Target, ribosomal protein S7 from Chattonellaceae (possibly a single domain of it): MLQTFNQEKYFLVLKFVNLLMVDGKKSKSEKIVFNLLKFLHLKTQKPPVDVFFEALANISPRVTVQSVRVRRRSYQVPFPLSRSKQFIFGMKWLIQYCRKNHSTSLSNILNQEILLAYQNKGELIKKKNEVYKIARANRPFAHYRWF

Starting design, a 94-residue minibinder: ESLEEVIEEAKKKLKKLIKEAKKADLKKLFKIFLKFLKIADDLREMLKKAEDEDEEEKKRAKKVIKALYAAALEMADRFDKLLEEEEEEEEEDS

Structure prediction before any mutation:
């Protein structure tokens, strides 16, 4: 019996297609993800959805930092994220980063950034580590989440 | 469930998906691509759990896995071809 051992990972791929979509053009988003998964398989010789999932896990933060206003002061307050929210945040972060880079096509930028993330390298990993540094420094303000 | 039963189920799904792919438009091709990958990944997980199984069954499972990935990669190529055809038709009609 074939079980759905990988159901979660495939839902994330479909979510990623939707997050990439602009102006309702799903086929363009699907082409980008087609090319990505093909690229990952050819480059790593591994199951491409597993590579994609691992790359996302590497860039997805477990905590974020949000500005909270308390009595005319703003504090950078750490907010833990549930596992599903971690992946959604990571996907949005990746897309936002890749779209700001206009050096080549979005598809090419995305391919390179995900491969780097799989190797636990790249600017998104550095950005995640900076967020963790800020979160650690602001741990005393964690109770302000409820304000 | 034996590894042989899982291999035969995967072969049936592969044949069914290939028939679906021949009829598929752009809307369905991406999902069929993911189905090929998912069946391959699920079979790989069963293969890992079946370390004590016959080596010939393991070889057959690996062949089916390779076929599923090859079919998935063909879906990417067919998607590009169909998308080009739609773009050409839109240019001629406009």
């Amino acid at each position: 019996m074939l079980q759905t051992f990988n159901q979660e990972k495939y839902f994330l791929v479909l979510k990623f297609v939707n997050l990439l979509m602009v102006d309702g053009k799903k086929s363009k988003s699907e082409k980008i993800v087609f090319n990505l998964l093909k690229f990952l398989h050819l480059k790593t010789q591994k199951p491409p959805v597993d590579v994609f999932f691992e790359a996302l896990a590497n860039i997805s933060p477990r905590v974020t930092v949000q500005s909270v206003r308390v009595r005319r002061r703003s504090y950078q307050v750490p907010f833990p994220l549930s596992r599903s929210k971690q992946f959604i945040f990571g996907m949005k972060w990746l897309i936002q980063y890749c779209r700001k880079n206009h050096s080549t096509s979005l598809s090419n930028i995305l391919n390179q950034e995900i491969l780097l993330a799989y190797q636990n390298k790249g600017e998104l990993i550095k950005k995640k580590n900076e967020v963790y540094k800020i979160a650690r420094a602001n741990r005393p303000f964690a109770h302000y989440r409820w304000f | 469930e034996s590894l042989e039963e899982v291999i035969e189920e995967a072969k049936k799904k592969l044949k069914k998906l290939i028939k679906e792919a021949k009829k598929a438009d752009l809307k369905k091709l991406f999902k069929i691509f993911l189905k090929f990958l998912k069946i391959a990944d699920d079979l790989r997980e069963m293969l890992k759990k079946a370390e004590d199984e016959d080596e010939e069954e393991k070889k057959r499972a690996k062949k089916v896995i390779k076929a599923l990935y090859a079919a998935a990669l063909e879906m990417a190529d067919r998607f590009d071809k169909l998308l080009e055809e739609e773009e050409e038709e839109e240019e001629e009609d406009s």

The site is largely helical. On the target, Tyr10, Val13, Leu14, Val17, Val33, Phe34, Leu37 and Pro48 form a hydrophobic surface, bordered by the charged Glu30, Lys31, Lys38 and Asp50. The binder meets it mainly with helices 2 and 3. All structures and binding effects described here are model predictions, and experiments might show something different.

Round 1 introduces K31M and L73I, and the variant ranks better than the starting design. In binder helix 2, Lys31 has no stable contact, whereas the nonpolar Met31 rests against target Leu14. In helix 3, Ile73 keeps the leucine's contact with target Lys38 but leaves His41. Binder Glu87 also gains a salt bridge to target Lys28. Added hydrophobic contact may explain the gain, though neither replacement is tested alone. Both are carried forward as the running best.

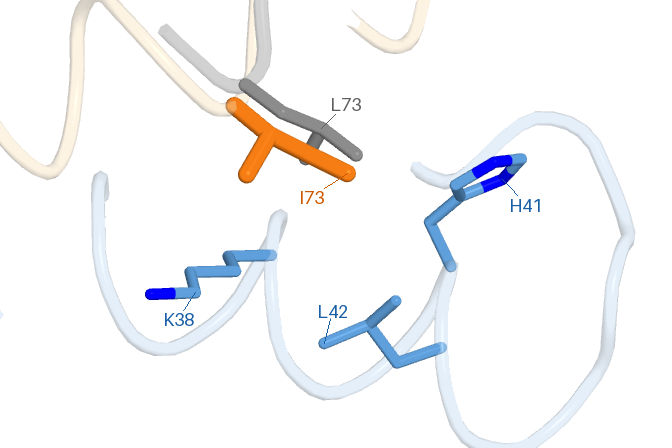
L73I near target Lys38, His41 and Leu42, with the old side chain in gray, the new one in orange and target residues in blue. Only one of the repeated predictions is pictured each time, with dashes for its possible hydrogen bonds; a bond that most other predictions lack is treated as absent in the text.

In round 2, L26F with F30I ranks far worse than the running best. Binder Leu26 only grazes target Glu30, but binder Phe30 is central, lying against target Val13, Leu14, Val17, Glu30, Val33 and Phe34. The variant cannot be placed on the target reliably, so its contacts are unknown. A shorter, branched isoleucine may fill this pocket poorly.

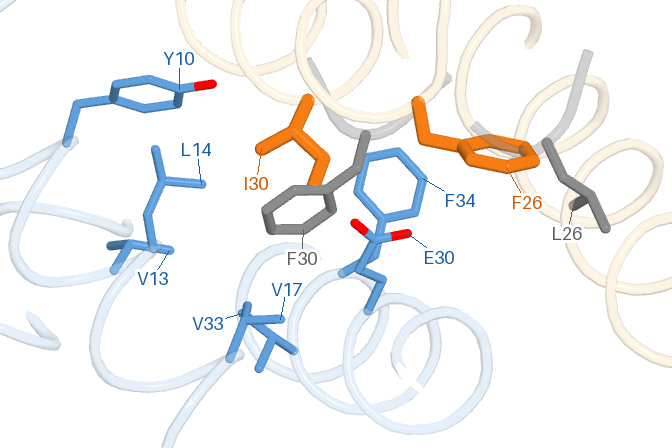
F30I and L26F with target Tyr10, Val13, Leu14, Val17, Glu30, Val33 and Phe34.

Round 3 combines F33I and D41E in helix 2, a pair predicted to be strongly damaging. Binder Phe33 spans target Phe34 and Leu37, while Ile33 reaches only Phe34. Glu41 trades the aspartate's hydrogen bond to target Tyr10 for a salt bridge with Lys9, and stays near the like-charged Asp50. The new ion pair apparently does not make up for the lost packing and hydrogen bond.

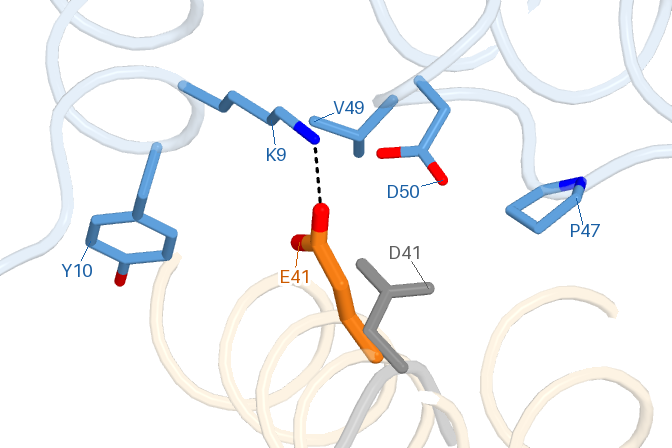
D41E beside target Lys9, Tyr10, Pro47, Val49 and Asp50.

With L37H and D77S, round 4 scores far below the running best. Binder His37 retains the leucine's backbone hydrogen bond to target Tyr10 and its packing on Tyr10 and Pro48, and adds Val49. Burying a polar ring among these residues may nonetheless be costly. In helix 3, Ser77 gives up the aspartate's salt bridge with target Lys38, which could also contribute.

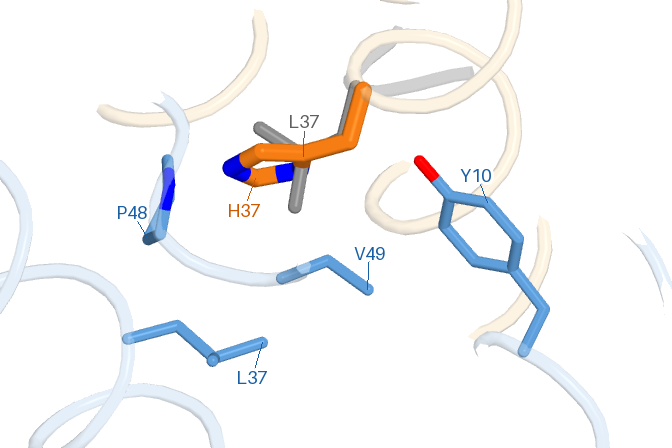
L37H among target Tyr10, Leu37, Pro48 and Val49.

Round 5 makes F79A and E87L in helix 3, and these are predicted to be tolerated, with about the same rank. Binder Phe79 covers target Ser27, Glu30, Lys31 and Phe34, whereas Ala79 touches only Phe34. Leu87 cannot keep the salt bridge to target Lys28. These mostly polar contacts seem dispensable, although new ones between binder Glu1 and Glu9 and target Met1 may compensate. The running best is unchanged.

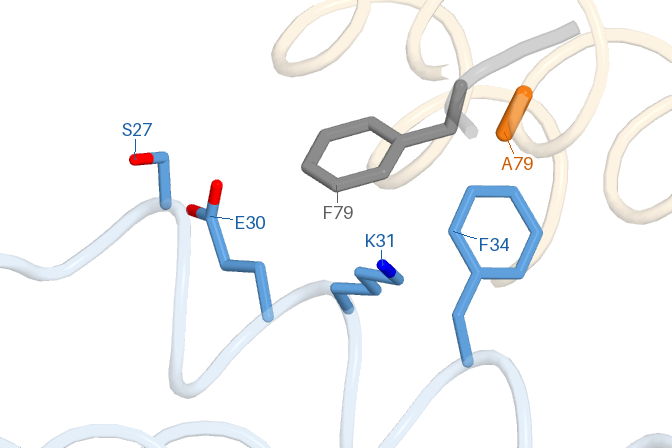
F79A opposite target Ser27, Glu30, Lys31 and Phe34.

The replacements of round 6, M31Y and F33W, are computed to be unfavorable. Binder Tyr31 keeps the contact with target Leu14 and adds hydrogen bonds to Lys26 and Glu30, while Trp33 meets the same partners as the phenylalanine. The binder shifts, however: its Phe30 and Leu34 leave target Leu14, and its Leu37 leaves Pro48. The larger side chains probably disturb the seating of helix 2.

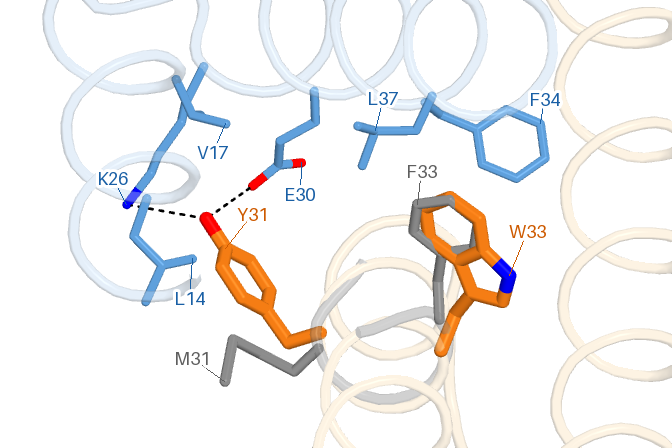
M31Y and F33W with target Leu14, Val17, Lys26, Glu30, Phe34 and Leu37.

Round 7 pairs K38A with Y69H and ranks worse. In helix 2, Ala38 packs against target Tyr10 and hydrogen-bonds to it through the backbone, as the lysine does. In helix 3, His69 touches target His41 just as the tyrosine does. The salt bridge from binder Glu87 is lost, but that also happens without penalty in round 5, so the contacts do not explain the decline.

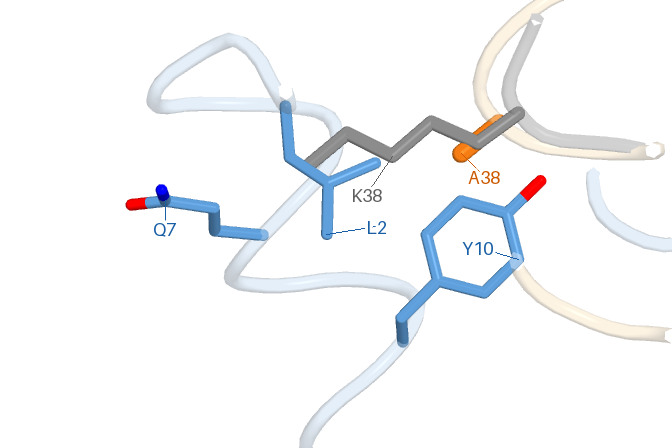
K38A near target Leu2, Gln7 and Tyr10.

In round 8, L26Q and F30Q are predicted to destabilize the complex markedly. Binder Gln26 makes no lasting contact. Gln30 hydrogen-bonds to target Glu30 and still touches Phe34, but abandons Val13, Leu14, Val17 and Val33. A polar amide is likely a poor substitute for a phenyl ring in so hydrophobic a pocket.

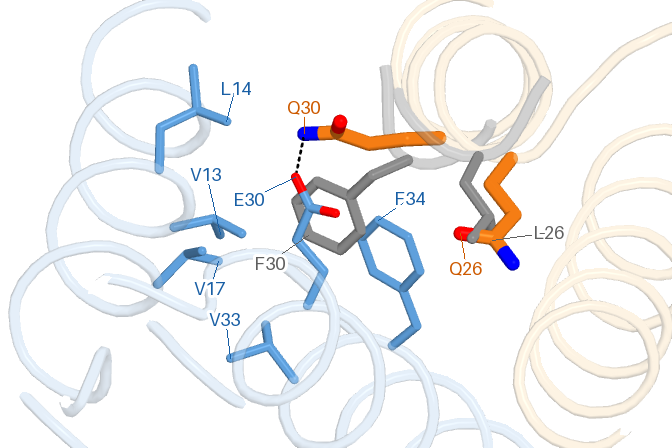
F30Q and L26Q with target Val13, Leu14, Val17, Glu30, Val33 and Phe34.

Round 9 tests K38R and A40G in helix 2 and scores level with the running best. Binder Arg38 preserves the interactions with target Tyr10 and extends to Thr4 and Gln7. Position 40 has no persistent target contact as either alanine or glycine. The arginine's extra reach brings no evident benefit, and the pair is not kept.

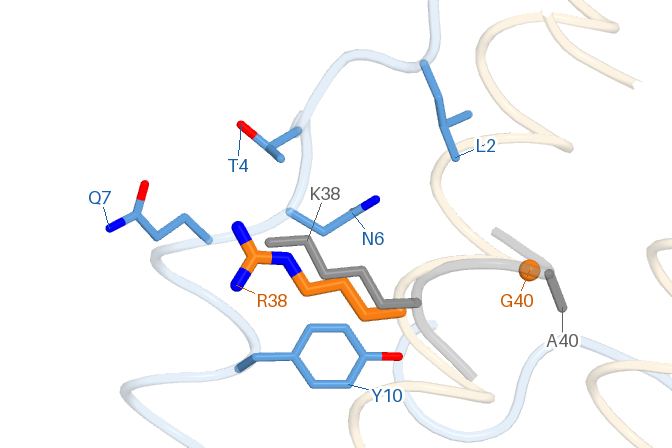
K38R and A40G with target Leu2, Thr4, Asn6, Gln7 and Tyr10.

K38Q and M75L, in round 10, likewise leave the rank about the same and are set aside. Binder Gln38 maintains the packing and backbone hydrogen bond to target Tyr10, suggesting that a positive charge is unnecessary here. In helix 3, Leu75 settles against target Phe34, which the methionine only brushes, without a net gain.

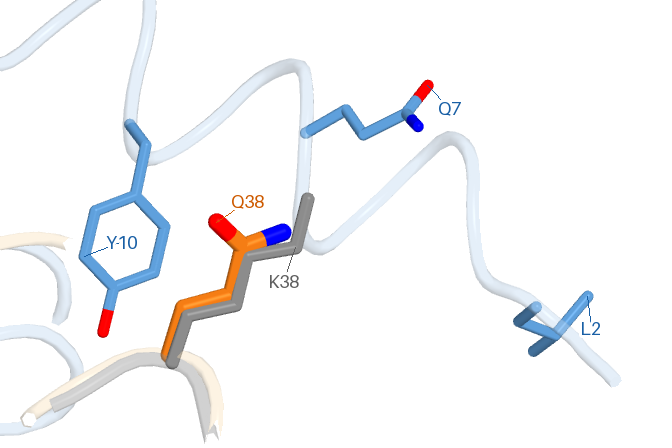
K38Q near target Leu2, Gln7 and Tyr10.

Round 11 brings F30W and L83R, which together are computed to be highly unfavorable. Binder Trp30 touches the same target residues as the phenylalanine, but neighboring Met31 loses target Leu14. In helix 3, Arg83 keeps the leucine's contact with target Lys31, adds Lys28 and hydrogen-bonds to Ser27, while binder Glu87 loses its salt bridge. The indole may crowd the pocket, or the arginine may be repelled by the lysines; the two effects cannot be separated.

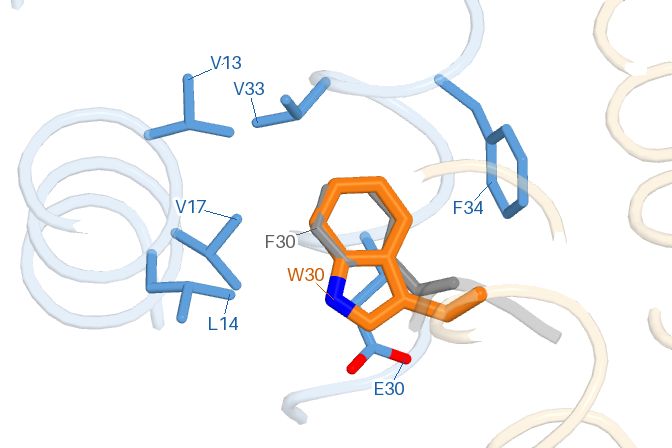
F30W among target Val13, Leu14, Val17, Glu30, Val33 and Phe34.

In round 12, F33I with L37F scores below the running best. Binder Ile33 again loses target Leu37. Binder Phe37 picks up that residue while holding Tyr10 and Pro48, but binder Phe30 leaves target Val33 and Met31 leaves Leu14. Both variants containing Ile33 fare poorly, which suggests, without proving, that phenylalanine suits this position.

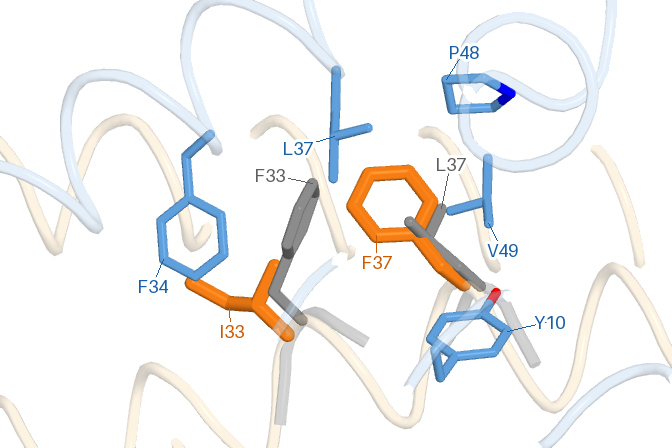
L37F and F33I with target Tyr10, Phe34, Leu37, Pro48 and Val49.

Round 13 applies L29T and F30M in helix 2, and the pair is predicted to be tolerated, ranking about level. Binder Met30 holds target Glu30, Val33 and Phe34 but not Val13, Leu14 or Val17, and Thr29 packs on Phe34, which the leucine hardly reaches. Binder Leu34 and Leu37 lose target Tyr10, while Asp41 gains a salt bridge to Lys9. A flexible, nonpolar methionine may adapt to the pocket, but the contacts do not fully explain why these losses cost so little. The running best stands.

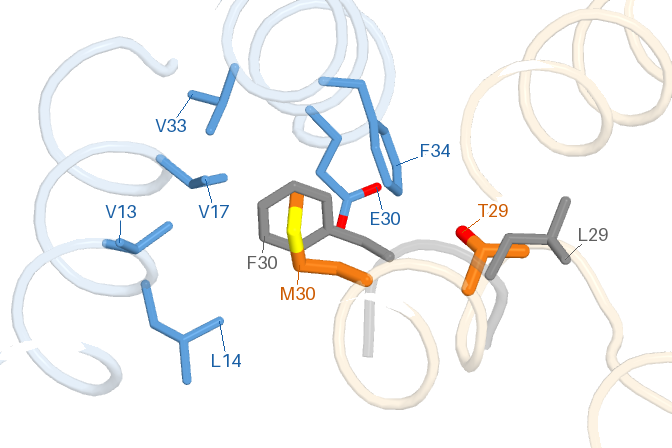
F30M and L29T with target Val13, Leu14, Val17, Glu30, Val33 and Phe34.

Round 14 introduces A50H and A76L, which are predicted to be advantageous. Binder position 50 lies in a loop and has no regular target contact before or after. In helix 3, Ala76 touches only target Phe34, whereas Leu76 also reaches Asn35 and Lys38, plausibly filling spare room. Binder Leu26 gains target Ser27, and Asp80 forms a salt bridge with target Lys31. Meanwhile, binder Asp77 loses its salt bridge, and Phe30 and Met31 leave target Leu14. Leu76 is the likelier cause of the gain, though it is not isolated. Both replacements join the running best.

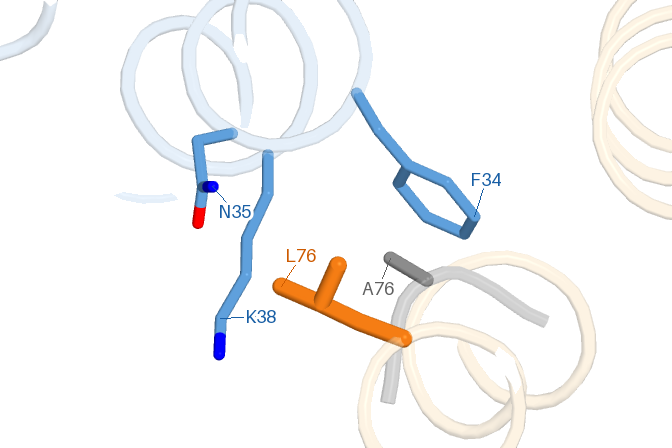
A76L against target Phe34, Asn35 and Lys38.

In round 15, L37T and Y69F rank far worse than this new running best. Binder Thr37 keeps target Tyr10 but no longer reaches Pro48. Binder Tyr69 now lies against target His41, Pro47 and Pro48, of which Phe69 retains only Pro47. The binder shifts, and its Arg44 also leaves Pro47. Both replacements withdraw from Pro48, which may loosen this end of the interface.

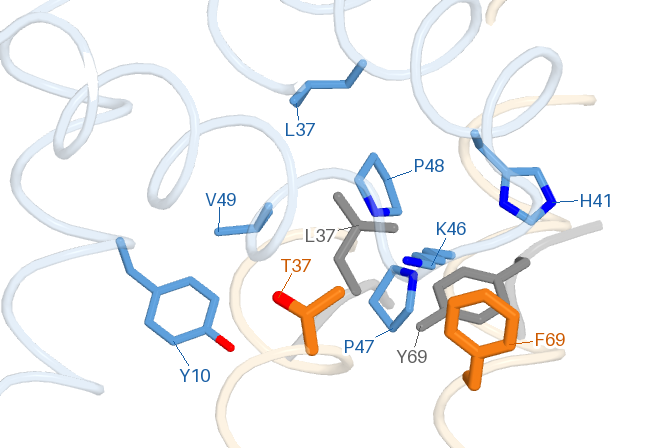
L37T and Y69F with target Tyr10, Leu37, His41, Lys46, Pro47, Pro48 and Val49.

The best design overall is that of round 14, carrying K31M, A50H, L73I and A76L. It ranks far better than the starting design, and its interface is predicted with confidence.

Final sequence: ESLEEVIEEAKKKLKKLIKEAKKADLKKLFMIFLKFLKIADDLREMLKKHEDEDEEEKKRAKKVIKALYAAAIEMLDRFDKLLEEEEEEEEEDS

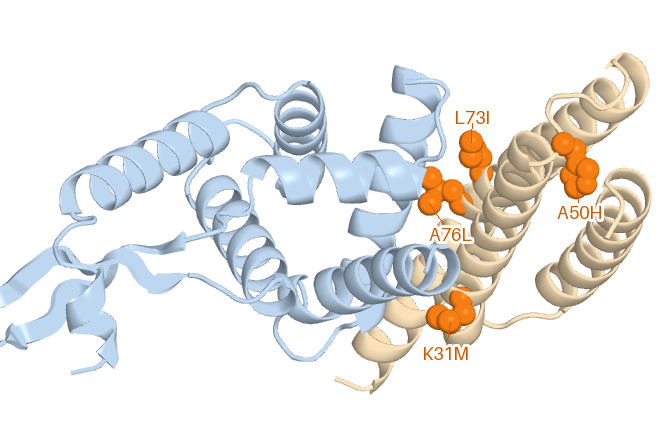
The whole final complex, with the target in pale blue, the binder in pale orange and side chains that differ from the start as orange spheres.

For this target, the predictions favor closely fitted hydrophobic side chains along binder helix 2: Phe30 in the pocket around target Val17 and Val33, Phe33 across target Phe34 and Leu37, Leu34 on Tyr10, Val13 and Leu14, and Leu37 between Tyr10 and Pro48. Binder Asp41 adds a hydrogen bond to target Tyr10. On helix 3, they favor Tyr69 by the target's prolines, Ile73 against its Lys38 and Leu76 against its Phe34.

Because replacements come in pairs, these single-position preferences remain inferences. Binder position 30 appears to accept methionine, position 38 arginine or glutamine, and positions 79 and 87 seem permissive. The predictions argue against isoleucine, glutamine or tryptophan at binder position 30, isoleucine or tryptophan at 33, histidine, threonine or phenylalanine at 37, and histidine or phenylalanine at 69. They also disfavor giving up central hydrophobic packing in exchange for polar contacts at the rim.